# Fitting a minibinder to a peptidyl-prolyl isomerase

How does a small protein grip a surface that mixes acidic side chains, histidines, exposed backbone and scattered hydrophobic patches? Polar groups that leave water need new partners, while nonpolar groups need a close fit. That is the problem an 86-residue minibinder faces on a peptidyl-prolyl cis-trans isomerase from Marispirochaeta. The structures are computed models and the binding outcomes are computational predictions, not experimental measurements.

Target sequence: MKIAQDTVVFIDYILNDGDGNLLEKSDREENFAYLHGYGQLPTKLEEALEGKEAGARVQVSLSPEEGFGDRDEKQIISVPRDRFPEDEEIVNGLQVEAETDHGHQVFTIIDIQDNTVTLDGNHPYAGVDLDFDVTVAQVRAATEEELDHGHVHTGDHHH

Starting binder: MYYRRVDRVVTRNEFYRRQGRLRDELLEYLIEEYGFSRREAIRIVNRFLFRQSRPVRVRYRIRLDDDEFFDFMMELFIEFVRRVLR

Co-folded model of the target and the binder:
């Protein structure tokens, strides 16, 4: 099956910055899956994958504007210190997941004071040139539920 | 009360799955304010969520004020939309 609008695509990837330093790679135990044609990847990367099939490999370079954008000071927030354990050590650089009724977001702790913790919502790759090296692992048709919601349901089939 | 200790990797796929109410509210905003079709709105919201996603190991899950979180995310989204449209 070829990658096209309304296909679910499973990829393996390596992501480097513009200087060739490794930023991240896909989990060996779980491929990254996306719904093609729905903006889940940067446009330039989706275009390079269009029409490819399992086993294909593409390499795509992105500017910050094409990737994760620039850093924005508006993404820095403060929260009360009591949102964290009083008697447990927290340190700058820890990743925390914030959960609300609306959704969730991951923040980095960047400052810790007696009553306040400062969190940074900026993506670690904000302002970074990106080099994607992508291999297509599998392509399948999306289900009606995936199309209705506009994202992949990588299901465990647990009962 | 306001936190839960965890030690796990949040994947990009999981990040997308857990954005239900926020995602729906962002979609509604685009349809109502800009007149996008549902499919066009989904594309824009997904591109925004990609910028927010990261496969990271998290140590804590904390609770934030729901209205403050929504306002924070909406401000980021509105600015993102303005840059995408021009």
């Amino acid at each position: 099956m070829k990658i096209a609008q309304d296909t679910v695509v499973f990829i393996d990837y390596i992501l480097n910055d513009g200087d060739g330093n490794l930023l991240e790679k896909s989990d060996r135990e779980e491929n990254f899956a996306y719904l093609h044609g729905y903006g889940q990847l940067p446009t330039k990367l989706e275009e390079a994958l269009e029409g490819k099939e399992a086993g294909a490999r593409v390499q795509v370079s992105l500017s910050p504007e094409e990737g994760f954008g620039d850093r924005d000071e508006k993404q820095i927030i403060s929260v009360p210190r009591d949102r964290f354990p009083e008697d447990e050590e927290i340190v700058n650089g820890l990743q925390v997941e914030a959960e609300t009724d609306h959704g969730h977001q991951v923040f980095t702790i960047i400052d810790i004071q007696d009553n306040t913790v400062t969190l940074d919502g900026n993506h670690p790759y904000a302002g970074v040139d990106l080099d994607f090296d992508v291999t297509v692992a599998q392509v399948r048709a999306a289900t009606e539920e995936e199309l209705d919601h506009g994202h992949v349901h990588t299901g465990d089939h647990h009962h | 009360m306001y936190y839960r200790r965890v030690d796990r990797v949040v994947t990009r796929n999981e990040f997308y799955r857990r954005q239900g109410r926020l995602r729906d509210e962002l979609l509604e905003y685009l349809i109502e304010e800009y007149g996008f079709s549902r499919r066009e709105a989904i594309r824009i919201v997904n591109r925004f969520l990609f910028r927010q996603s990261r496969p990271v190991r998290v140590r804590y899950r904390i609770r934030l004020d729901d209205d403050e979180f929504f306002d924070f995310m909406m401000e980021l989204f509105i600015e993102f939309v303005r840059r995408v449209l021009r």

Replacements are always in the binder, and each step is compared with the best design so far.

## Y16H and R21L

What do Y16H and R21L do in the first helix? The modelled interaction stays about the same. H16 loses the tyrosine's hydrogen bond to the backbone of target Q40, and L21 rests against target H102 but no longer D101. Neither lost contact appears essential, and the starting design stays.

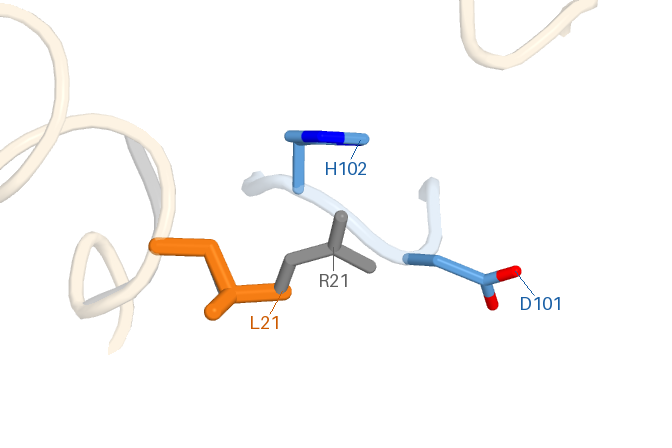
R21L beside target D101 and H102, with the old side chain gray, the new one orange and target residues blue. Dashes in these pictures mark polar contacts in a single prediction; the text follows the consensus of the predictions, so the two can differ.

## R39N and V56T

How does the binder respond to R39N in the second helix and V56T in a loop? By the model, it is about as likely to bind. N39 gives up a salt bridge to target D6 and a hydrogen bond to target Y38. T56, shaped like valine but more polar, keeps target V106 and loses Q95. The pair is not kept.

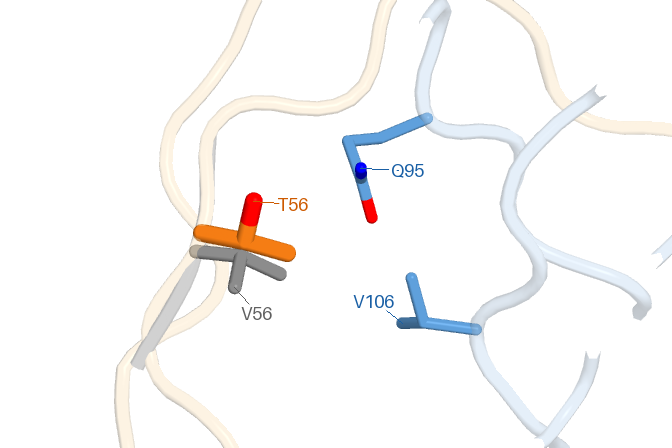
V56T with target Q95 and V106.

## E25Q and R83E

What follows from E25Q in the first helix and R83E in the third? Predicted binding hardly changes. Q25 loses the hydrogen bond to target H102, and binder E83 brings a negative charge near target E65. Both look unfavorable but seem tolerated, and the starting design remains.

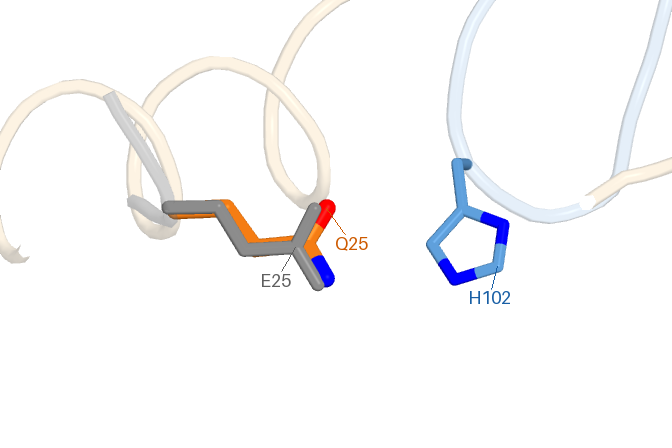
E25Q with target H102.

## R23Q and D65E

Does pairing R23Q in the first helix with D65E in a loop matter? The modelled interaction gets weaker, so the pair is dropped. Binder R23 hydrogen-bonds to the backbone of target H149 and lies against H151, whereas glutamine only grazes them. Position 65 makes little contact either way, but neighboring binder D66 loses hydrogen bonds to target T100 and H102. Step 3 tolerates that same loss, so it is an incomplete explanation.

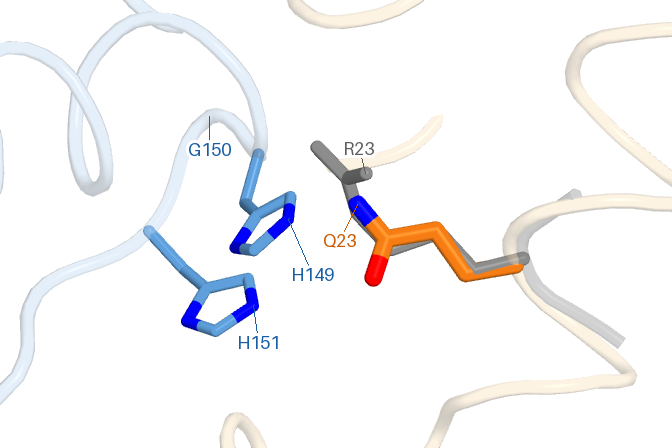
R23Q with target H149, G150 and H151.

## Y3W and R54Q

What about Y3W in the first strand with R54Q in a loop? The binder is more likely to bind, by the model, and both are carried forward. W3 meets the same target residues as tyrosine, R83, F84 and P85, and its larger ring may cover them better. Q54 stays against target H123 and P124 but sheds the arginine's hydrogen bonds. The contacts do not reveal which replacement helps.

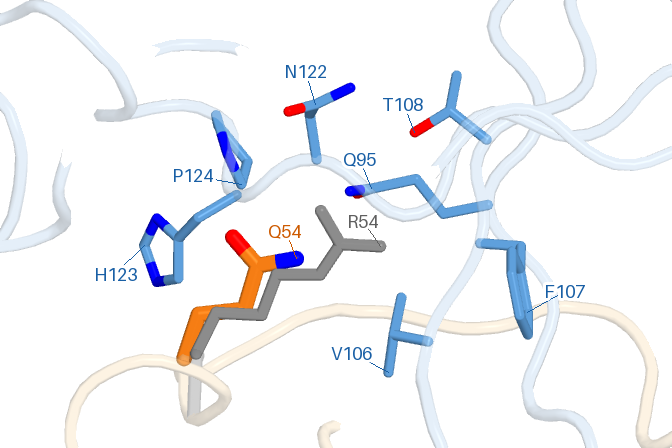
R54Q among target Q95, V106, N122, H123 and P124.

## R17H, R23N, I42V and R47L

How do R17H, R23N, I42V and R47L act across the first two helices? Together they leave the modelled interaction about level and are not kept. H17 gains a hydrogen bond to target H151 as N23 lets go of that region, which may be an even trade. The smaller V42 withdraws from target Y38 and G150. L47 retains the bond to target G39, which runs between backbones and needs no arginine.

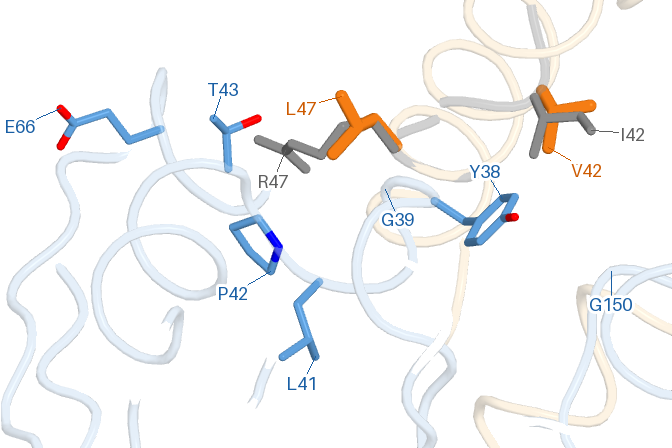
R47L and I42V near target Y38, G39, P42 and G150.

## R17K and F69N

What happens with R17K in the first helix and F69N in the third? The modelled interaction gets much weaker, and both are discarded. Position 17 is marginal before and after. Binder F69, however, lies across target T100, G103, H104 and Q105, while the small, polar asparagine only brushes T100. Binder F15 and R18 also leave target H104, suggesting that the ring supports a wider patch.

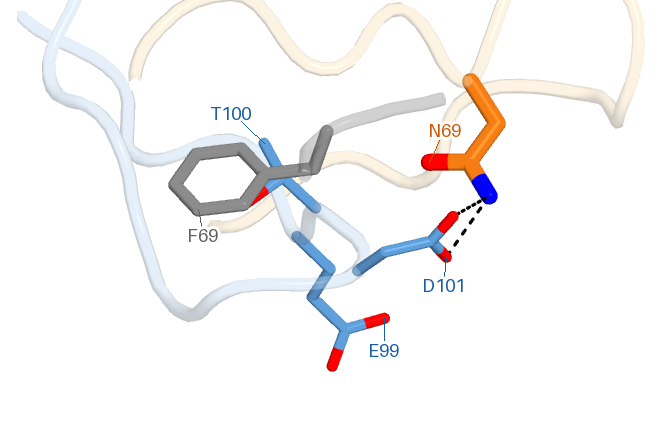
F69N near target E99, T100 and D101, with the old binder laid onto the new pose.

## R61Y and L76Q

Where do R61Y in the second strand and L76Q in the third helix lead? The model makes this binder less likely to bind, so it is set aside. Binder R61 forms salt bridges with target E97 and E99, but neutral tyrosine merely leans on E97. Q76 adds a hydrogen bond to target Q75, which apparently cannot make up for the lost charge pairing.

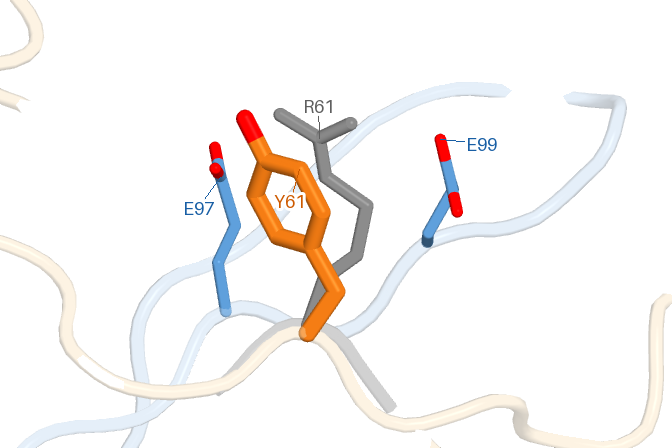
R61Y with target E97 and E99.

## Q19E, R23A, S53D and F70K

What is the effect of Q19E, R23A, S53D and F70K? Predicted binding weakens, and none is kept. In the first helix, E19 loses the hydrogen bonds to target H104, and A23 loses touch with target H149 through H151. D53 and K70 preserve their contacts with target H123 and H102, respectively. Glutamate lacks glutamine's hydrogen-bond donor, which may explain its detachment.

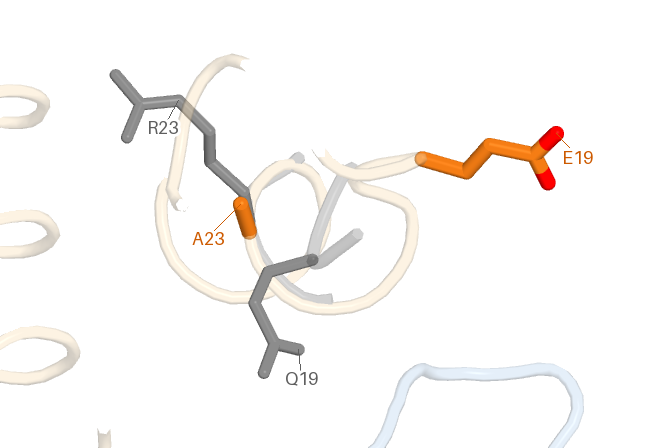
Q19E and R23A, with the old binder laid onto the new pose and no target residue close enough to draw.

## W3Y, F15Y, R47S and V56T

How does the design fare with W3Y, F15Y, R47S and V56T? It is less likely to bind, by the model, and all four are dropped. Y15 and T56 add hydrogen bonds to target Q105 and Q95, respectively, yet S47 loses contact with target P42 and the backbone of target E66. Y3 returns a smaller ring to target R83, F84 and P85. Reduced surface coverage may outweigh the new bonds.

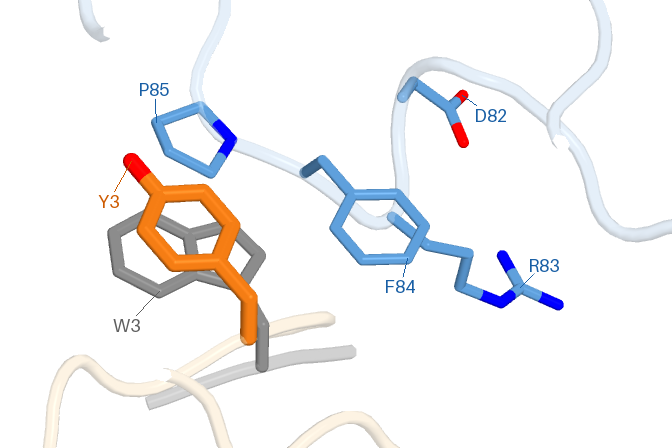
W3Y against target D82, R83, F84 and P85.

## V9R, Q19N, R43E and D66E

What comes of V9R in a loop and Q19N, R43E and D66E, one in each helix? The modelled interaction gets stronger, making this the best design so far. Binder E66, longer than aspartate, adds contact with target T100 and a hydrogen bond to the H102 backbone, though it remains near acidic D101. N19 keeps the bond to the target H104 backbone and also meets G103. E43 stays against target Y38, and R9 scarcely reaches the target. A closer fit around target T100 to H104 is plausible, but no replacement is tested alone.

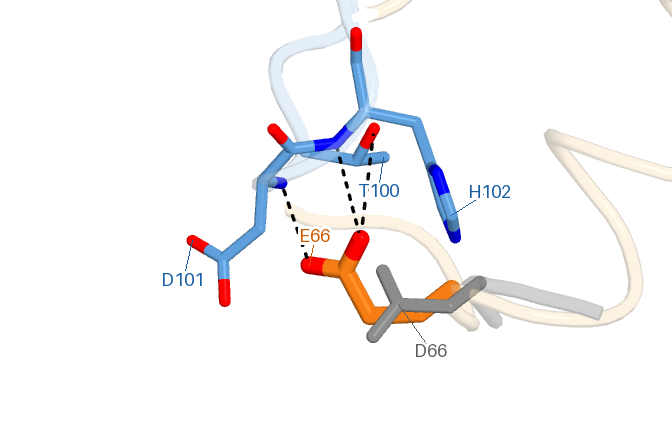
D66E with target T100, D101 and H102.

## R63L, D65S, F70R and F72N

What do R63L and D65S in a loop do alongside F70R and F72N in the third helix? Binding becomes less likely in the model, so the set is left behind. L63 adds contact with target E99, and S65 has no partner. R70 abandons target H102, while N72 vacates target Q75, I77 and F107. Uncovering the hydrophobic I77 and F107 is a likely cost.

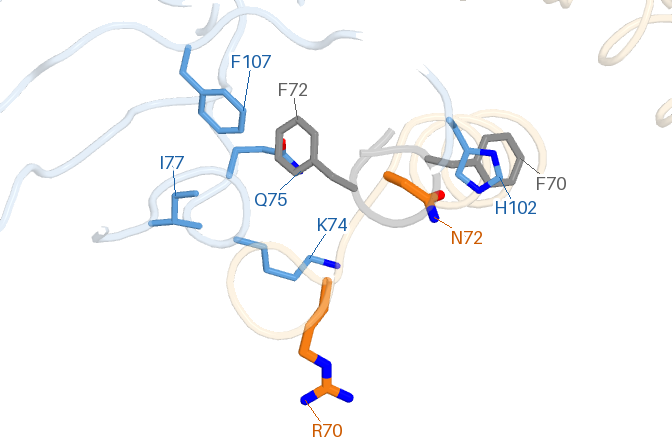
F72N and F70R near target Q75, I77, H102 and F107.

## R12M and R63S

How do R12M in the first helix and R63S in a loop compare? The modelled interaction strengthens, and both join the best design so far. M12 gives up a salt bridge to target E24 and a hydrogen bond to Y13 but stays against F32, a ring that may suit a flexible, nonpolar neighbor. S63 keeps its backbone bond to target R83. Binder Q52 also gains hydrogen bonds to target Q75 and Q105, so the benefit may be indirect.

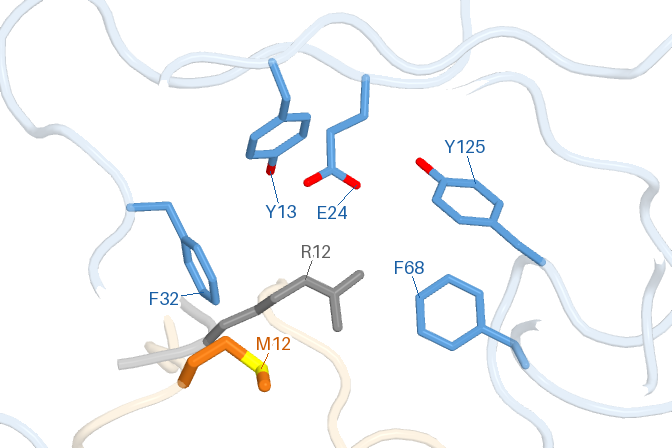
R12M near target Y13, E24 and F32.

## L22E and F70L

What results from L22E in the first helix and F70L in the third? The binder is far less likely to bind, by the model, and the pair is rejected. Both positions keep their contacts with target H102, so those do not explain the drop. Binder V10 and F15 lose target H104, hinting that a charge in place of leucine, or the missing ring, disturbs the surrounding fit.

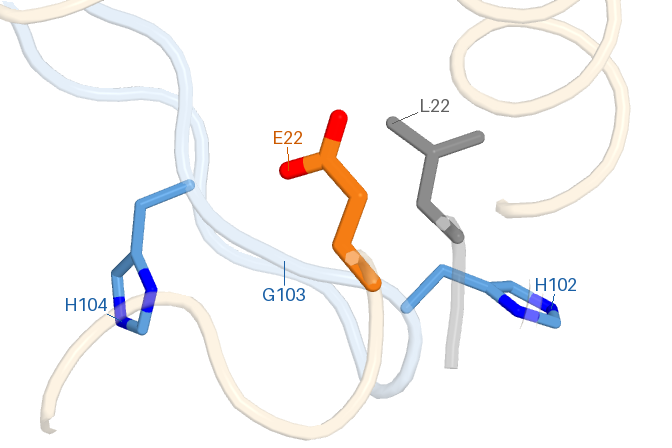
L22E with target H102, G103 and H104.

## F50V, R51K, E66R and F69Y

What if F50V and R51K in the second helix accompany E66R and F69Y in the third? Predicted binding falls sharply, and none is retained. V50 loses target P42, and K51 loses the hydrogen bond to the target E65 backbone. R66 forfeits backbone bonds to target D101 and H102, despite removing a repulsion. Y69 keeps most of the ring's contacts, so the damage may lie with the others.

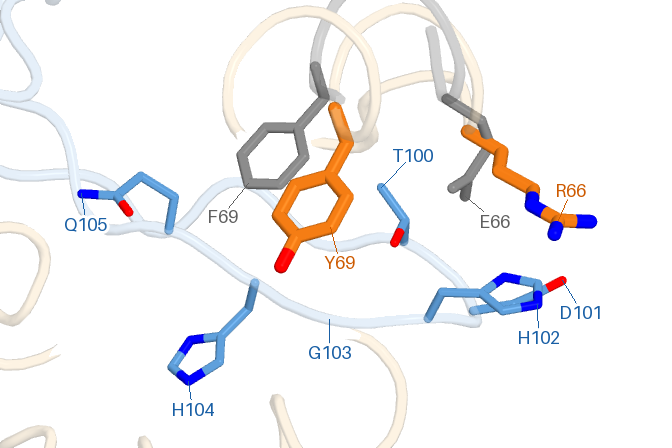
F69Y and E66R along target T100 through Q105.

## M12I, I42R, R51K and Q52N

How do M12I in the first helix and I42R, R51K and Q52N in the second turn out? The modelled interaction weakens, and they are not adopted. I12 still meets target F32, and R42 gains contacts with target Y38, L147 and G150. However, K51 again misses the target E65 backbone, and the shorter N52 reaches target Q105 but not Q75. Reach and hydrogen-bond geometry probably matter here.

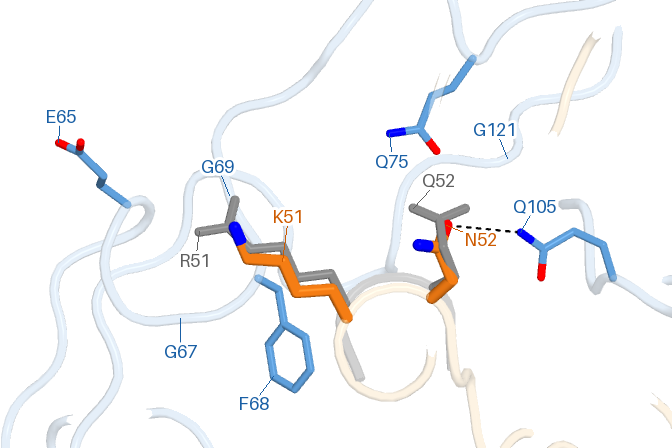
R51K and Q52N near target E65, F68, Q75 and Q105.

## F15Y and F69A

What do F15Y in the first helix and F69A in the third bring? By the model, binding is much less likely, and both are dropped. Y15 only skims target H104. A69 touches target T100 alone, leaving H102 through Q105 uncovered. As with asparagine, removing this ring accompanies a large loss, though another replacement is present each time.

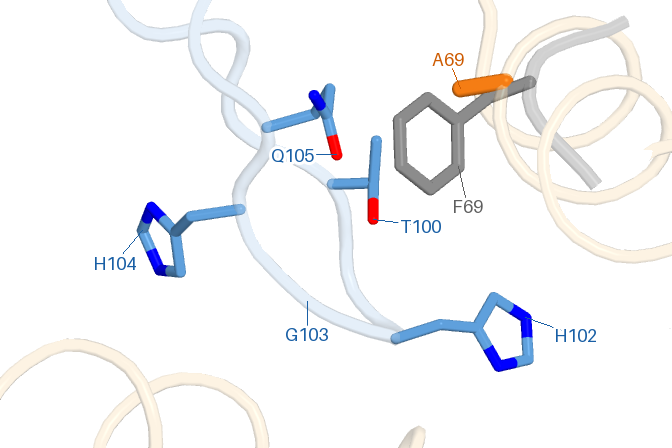
F69A with target T100 and H102 through Q105.

## R23D and E79Q

What changes with R23D in the first helix and E79Q in the third? The modelled interaction becomes far weaker, so neither is kept. Q79 loses a salt bridge to target K74, while easing repulsion from target D72. D23 loses only faint contacts, but binder R18 and N19 lose bonds to target E97 and H104, respectively. The direct contacts only partly explain so large a drop.

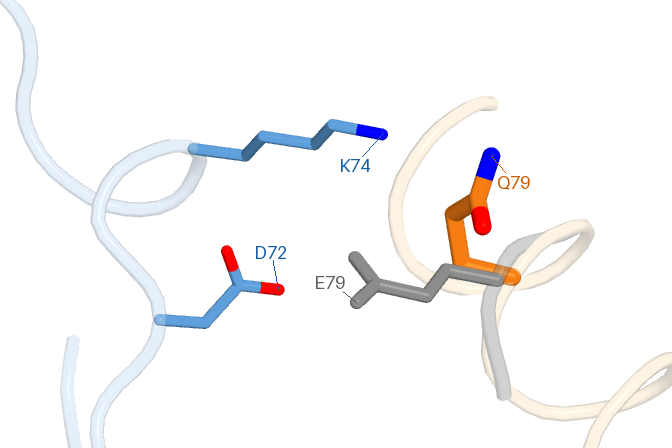
E79Q with target D72 and K74.

## What this target wants

The best design overall comes from step 13 and carries Y3W, V9R, R12M, Q19N, R43E, R54Q, R63S and D66E. It is predicted to be far more likely to bind than the start, with a confidently modelled interface.

Final binder: MYWRRVDRRVTMNEFYRRNGRLRDELLEYLIEEYGFSRREAIEIVNRFLFRQSQPVRVRYRISLDEDEFFDFMMELFIEFVRRVLR

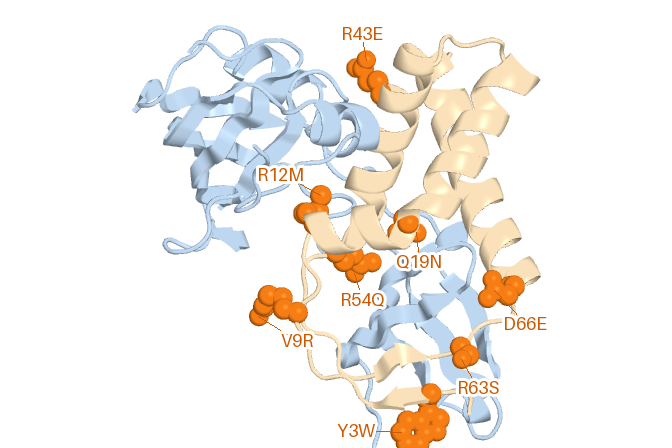
The final complex, with the target pale blue, the binder pale orange and side chains that differ from the start as orange spheres.

Although replacements always come in groups, the predictions favor large nonpolar side chains at several binder positions: F69 across target T100 to Q105, F72 on target I77 and F107, F50 on target P42 and F68, and W3 on target R83 to P85. Binder F15, L22 and F70 appear worth keeping around target H102 and H104.

The favored polar contacts are precisely placed. Binder R18 and R61 face target E97 and E99, and binder E79 pairs with target K74. Binder N19, R51 and E66 bond to target backbone, while binder Q52 bridges target Q75 and Q105.

The predictions disfavor designs that shrink the aromatic anchors, put acids at binder positions 19, 22 or 23, or swap R51 for lysine. Keeping the patch around target T100 to Q105 covered appears more valuable than simply adding hydrogen bonds.